# Side-chain replacements in a nanobody against acetone carboxylase

The nanobody covers a helical face of acetone carboxylase from Micrococcales, together with neighbouring strands and loops. This surface has an aromatic centre and basic side chains around its rim.

Target sequence: MSVRAQEQLVCSAKGCRATATRGVVWRNPRLHTADRRKVWLACAEHEQHLAAFVQLRGFLLEVVDVDELGAGDG

Starting nanobody sequence: QVQLVESGGGLVQPGGSLRLSCAASGFTSSDYDMTWVRQAPGKGPEWIAVIDEEGDTYRTDSTKGRFTISRDNAKNTLYLQMTSLKPEDTALYYCAKVDMDDKFSMYRGPGTQVTVSS

Residues are numbered sequentially along each chain, not by an antibody scheme. In the starting complex, the target helix bearing His49, Phe53, Leu56 and Arg57 lies against the binder's framework and complementarity-determining regions (CDRs), while CDR3 also reaches target Trp26 and Trp40. All structures and outcomes are computational predictions, and none has been tested experimentally.

## 1. D52Q

Binder Asp52, in CDR2, forms salt bridges with target Arg30 and Arg57. With glutamine here, the design ranks worse than the start. No reliable pose emerges, so the cause is uncertain, although the longer side chain may fit poorly beside the arginines.

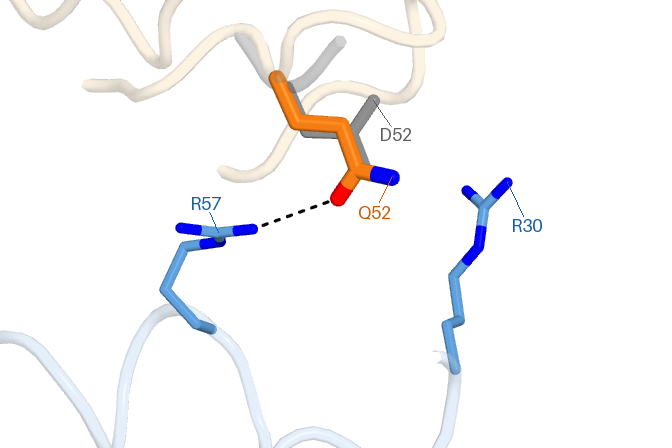
D52Q is shown with the old side chain in gray, the new one in orange, and target Arg30 and Arg57 in blue. The close-ups each come from a single predicted structure, whose polar contacts are dashed; the text follows the consensus of the predictions, so the two can differ.

## 2. V98N

Val98 in the binder's CDR3 rests against target Phe53. The asparagine variant scores about level with the start, which is retained. Asn98 still meets Phe53, although binder Val50 no longer does, suggesting that a polar residue of similar size is tolerated.

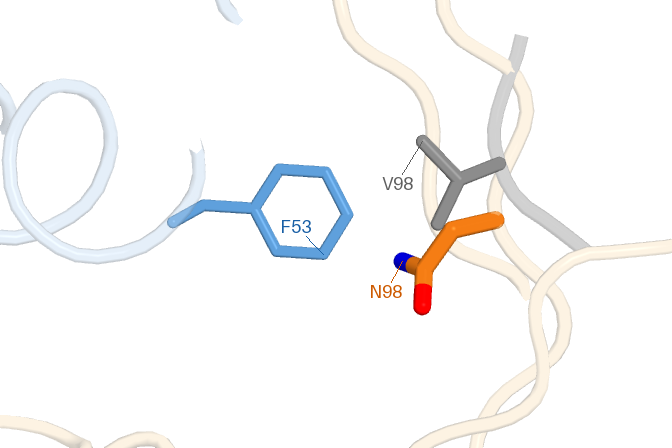
V98N is shown beside target Phe53.

## 3. M106E

Binder Met106, also in CDR3, has no consistent contact with the target. Replacing it with glutamate is expected to enhance affinity greatly, and this variant becomes the best design so far. Glu106 hydrogen-bonds to target His49, and binder Phe104 now lies against that histidine too. The gain probably comes from placing a carboxylate within reach of the imidazole ring.

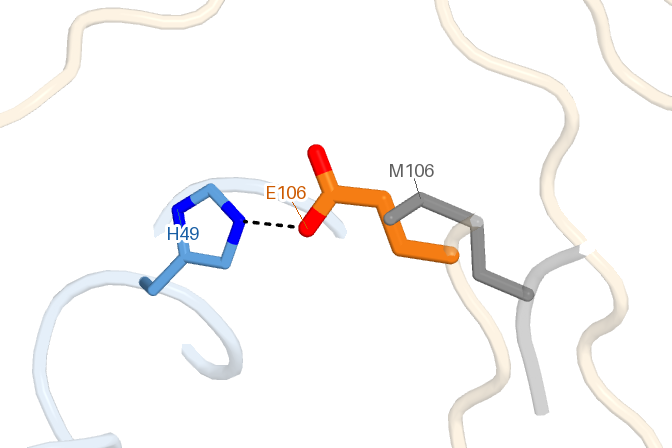
M106E is shown beside target His49.

## 4. F104Y

In CDR3, binder Phe104 nestles among target Trp40, His49, Leu50 and Phe53, while its backbone hydrogen-bonds to the backbone of target Ser12 and Lys14. Tyrosine scores below the best design so far. It contacts target Ser12, Ala13, Trp40 and Leu50 and hydrogen-bonds to His49, but loses the backbone bonds and the Phe53 contact. Accommodating the hydroxyl may displace the residue.

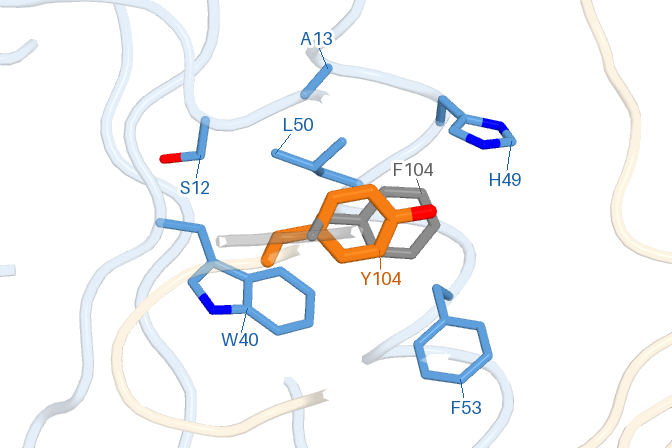
F104Y is shown among target Ser12, Ala13, Trp40, His49, Leu50 and Phe53.

## 5. T28I

Thr28 lies in the binder's CDR1 and has no persistent target partner. Isoleucine leaves the ranking essentially unchanged. It does not engage the target either, so its added hydrophobic surface presumably goes unused.

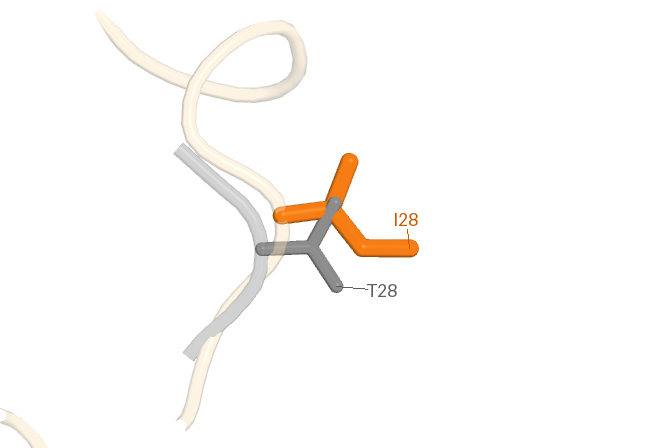
T28I is shown with no target residue close enough to draw.

## 6. V50W

Binder Val50, in CDR2, sits against target Phe53, Leu56 and Arg57. The tryptophan variant ranks far worse than the best design so far and cannot be placed on the target with confidence. An indole is probably too large for the space that valine fills against the helix.

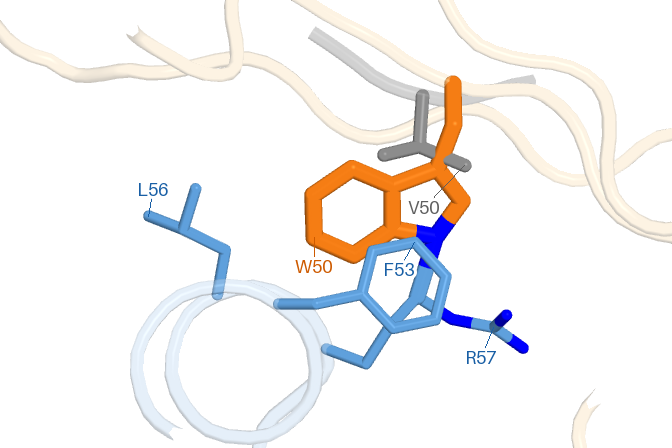
V50W is shown with target Phe53, Leu56 and Arg57.

## 7. D52S

In the best design so far, binder Asp52 forms a salt bridge with target Arg57. Serine scores about the same, despite only grazing that arginine. The charge therefore seems dispensable, and glutamine's earlier result may reflect its size, although that trial preceded M106E.

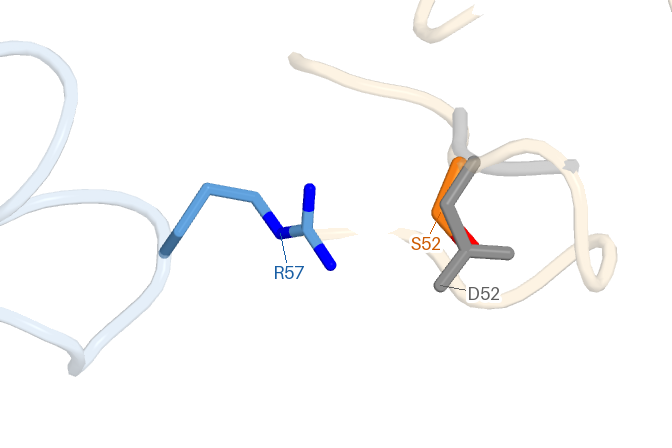
D52S is shown beside target Arg57.

## 8. F104T

This replacement removes the ring of binder Phe104, which contacts target Trp40, His49, Leu50 and Phe53. Threonine is expected to reduce affinity. It touches target Ser12, Trp40 and Leu50, but loses His49, Phe53 and the backbone bonds to Ser12 and Lys14. Together with the tyrosine result, this suggests that phenylalanine both fills the hydrophobic site and positions the backbone for pairing.

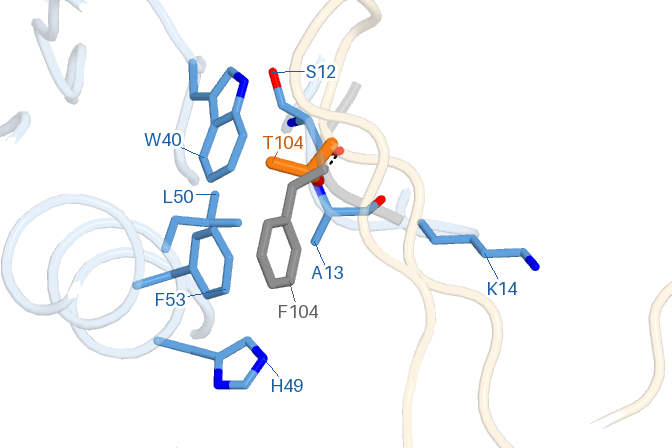
F104T is shown among target Ser12, Ala13, Lys14, Trp40, His49, Leu50 and Phe53.

## 9. E106N

Binder Glu106 hydrogen-bonds to target His49. With asparagine in its place, the variant ranks worse than the best design so far. Asn106 makes no lasting target contact, binder Asp33 loses its contact with target Phe53, and binder Phe104 parts from His49. The shorter, neutral side chain appears unable to hold the histidine.

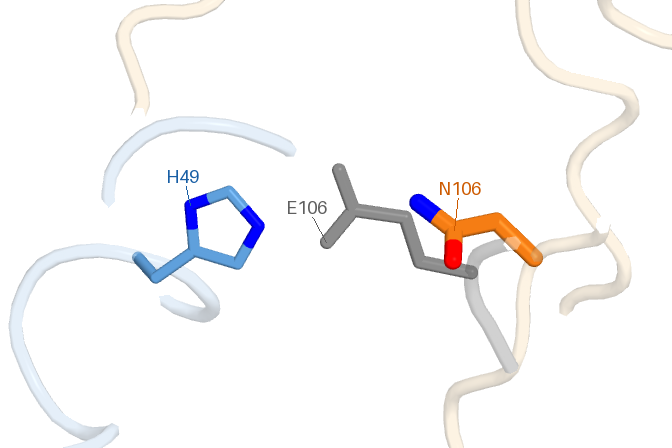
E106N is shown beside target His49.

## 10. D33S

Asp33 in the binder's CDR1 leans on target Phe53 and forms a salt bridge with target Arg57. Serine is expected to leave affinity about where it was. It gives up the Phe53 contact but hydrogen-bonds to Arg57, which may compensate for the lost ion pair.

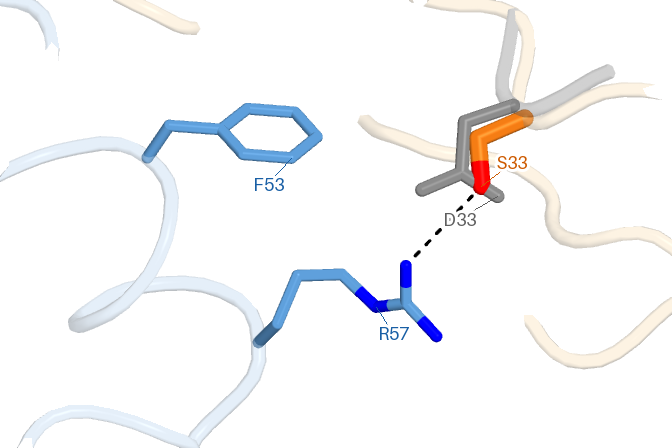
D33S is shown with target Phe53 and Arg57.

## 11. E106Y

Here tyrosine replaces binder Glu106, a hydrogen-bond partner of target His49. The variant scores below the best design so far. Tyr106 also bonds to His49, but binder Asp33 and Phe104 lose contact with target Phe53 and His49, respectively, and the backbone bond from binder Asp101 to target Trp40 disappears. A hydrogen bond alone seems insufficient, and glutamate's charge or slimmer shape may matter.

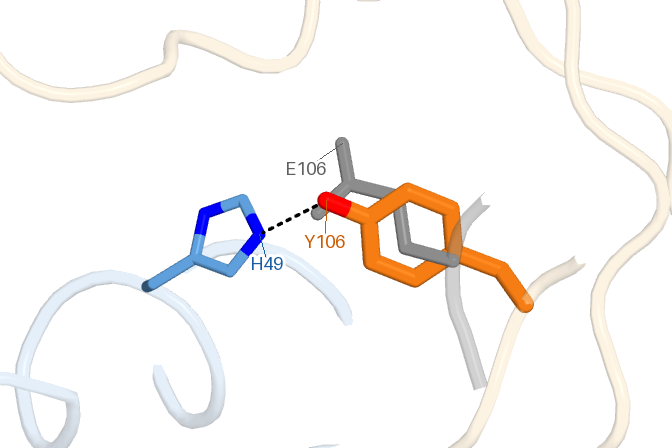
E106Y is shown beside target His49.

## 12. Y58A

Binder Tyr58, in CDR2, lies across target Leu56 and Arg57. Truncation to alanine ranks on a par with the best design so far. Ala58 keeps only the Leu56 contact, implying that the ring contributes little overall.

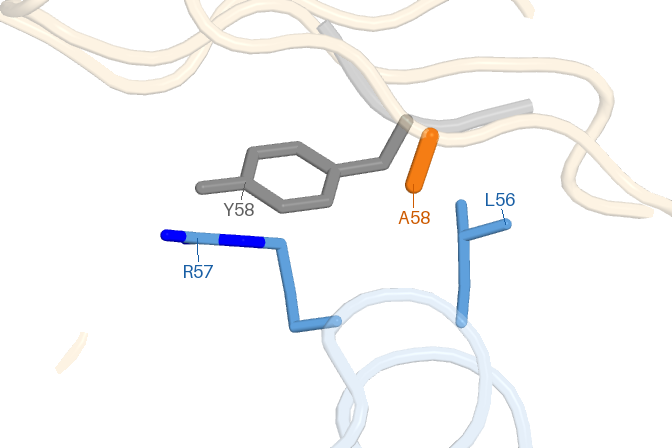
Y58A is shown with target Leu56 and Arg57.

## 13. S105R

Ser105 in the binder's CDR3 brushes target Lys14. Arginine makes no appreciable difference to the ranking and finds no stable partner. Binder Tyr107 gains a contact with Lys14 while binder Phe104 loses its backbone bond to it, and these changes may offset each other.

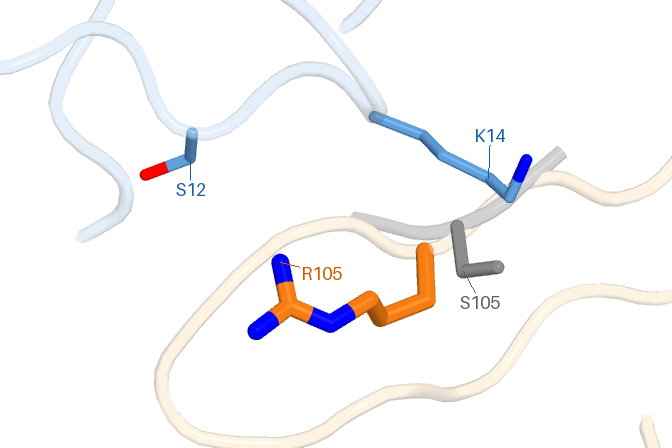
S105R is shown with target Ser12 and Lys14.

## 14. D101G

Binder Asp101, in CDR3, hydrogen-bonds to target Trp40 through its backbone. The glycine variant ranks better and becomes the best design so far, carrying D101G alongside M106E. The Trp40 bond persists and binder Phe104 loses its contact with target His49, so the contacts do not explain the gain. Glycine may let the loop adopt its bound conformation with less strain.

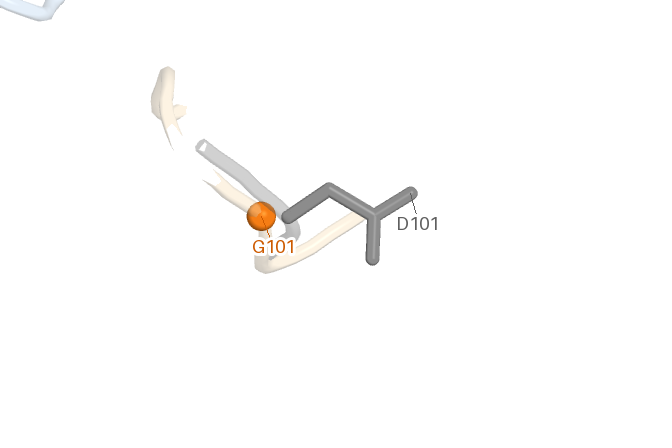
D101G is shown with no target residue close enough to draw.

## 15. D102E

The binder's neighbouring Asp102 now makes only glancing contact with target Ser12, Lys38 and Trp40. Glutamate scores about the same as the best design so far and is not carried forward. It skims Ser12 and Trp40, while binder Asp56 gains a salt bridge with target Arg30 and binder Lys103 hydrogen-bonds to the backbone of target Cys11. These added polar contacts may be too exposed to bring a net benefit.

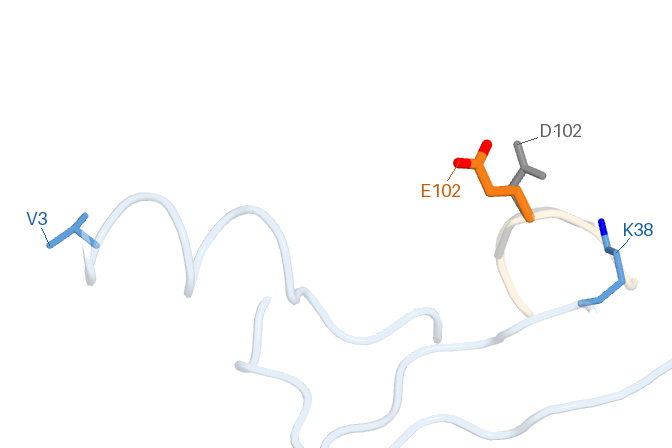
D102E is shown with target Val3 and Lys38.

## 16. S29I

Binder Ser29, in CDR1, makes no sustained contact with the target. Predicted affinity is essentially unchanged with isoleucine. The new side chain also lacks a partner, consistent with this part of CDR1 lying outside the interface.

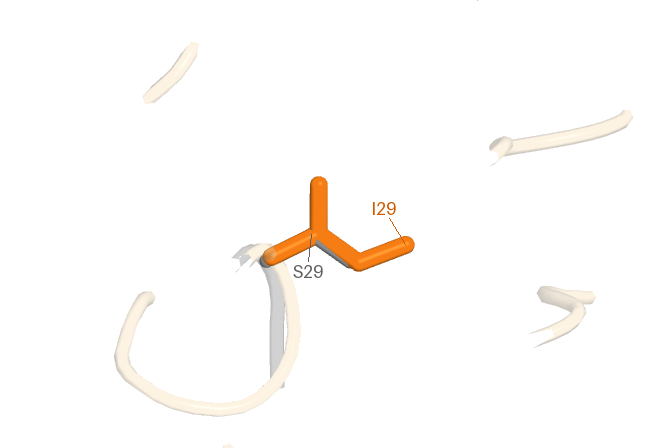
S29I is shown with no target residue close enough to draw.

## 17. Y58H

Histidine replaces binder Tyr58, which contacts target Leu56 and Arg57. The variant ranks alongside the best design so far. His58 retains only the Leu56 contact, and binder Phe104 again meets target His49. As with alanine, contact with Arg57 from this position appears optional.

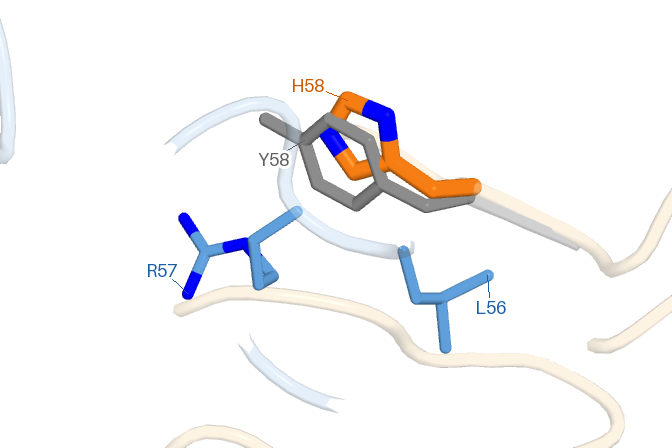
Y58H is shown with target Leu56 and Arg57.

## 18. G101S

Binder Gly101 makes a backbone hydrogen bond to target Trp40. Serine here is expected to reduce affinity relative to the best design so far. Ser101 has no regular target contact, although binder Phe104 regains its contact with target His49. Since both aspartate and serine rank below glycine, backbone freedom is a likelier explanation for its advantage than charge removal alone.

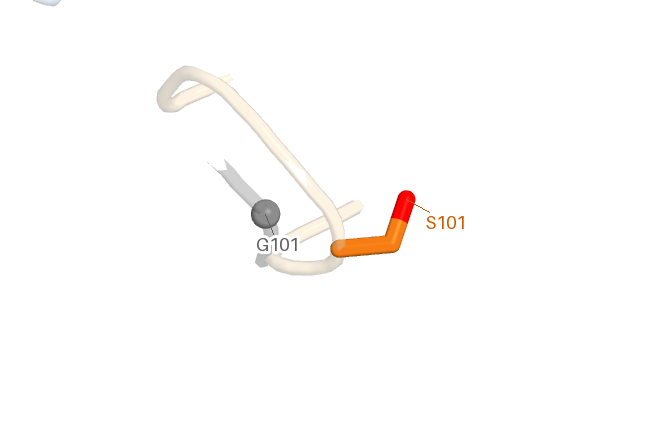
G101S is shown with no target residue close enough to draw.

## Final design and target preferences

The best design overall carries M106E and D101G. It ranks far better than the start, and its interface is predicted with confidence.

Final nanobody sequence: QVQLVESGGGLVQPGGSLRLSCAASGFTSSDYDMTWVRQAPGKGPEWIAVIDEEGDTYRTDSTKGRFTISRDNAKNTLYLQMTSLKPEDTALYYCAKVDMGDKFSEYRGPGTQVTVSS

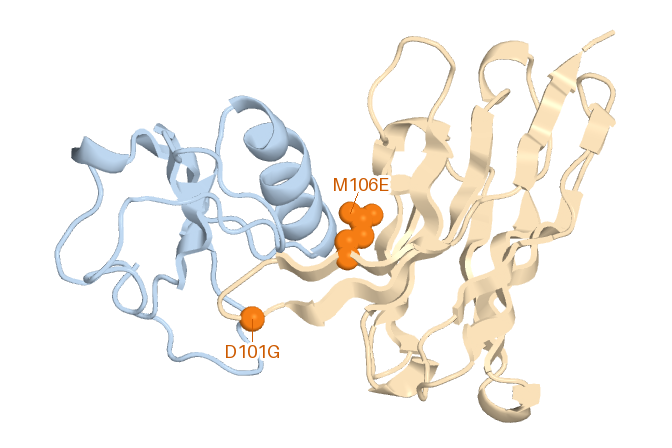
The final complex is shown with the target in pale blue, the binder in pale orange and the replacements D101G and M106E as orange spheres.

The predictions favor a binder that covers the target's aromatic centre with closely fitting hydrophobic side chains. Binder Phe104 meets target Trp40, Leu50 and Phe53 while pairing its backbone with the loop at target Ser12 and Lys14, and a compact binder Val50 fits against the helix. Binder Trp47 and Met100 also contact this centre, although neither is varied here.

Within the binder's CDR3, the predictions favor glutamate at position 106, facing target His49, and glycine at position 101. The contacts around target Arg57 appear more forgiving: taken singly, serine at binder position 33 or 52 and alanine or histidine at 58 are tolerated. The replacements tried at binder positions 28, 29, 98, 102 and 105 offer no predicted advantage.

The binder replacements predicted to weaken binding are a bulky tryptophan at 50 above all, followed by glutamine at 52, tyrosine or threonine at 104, asparagine or tyrosine in place of Glu106, and serine or aspartate in place of Gly101.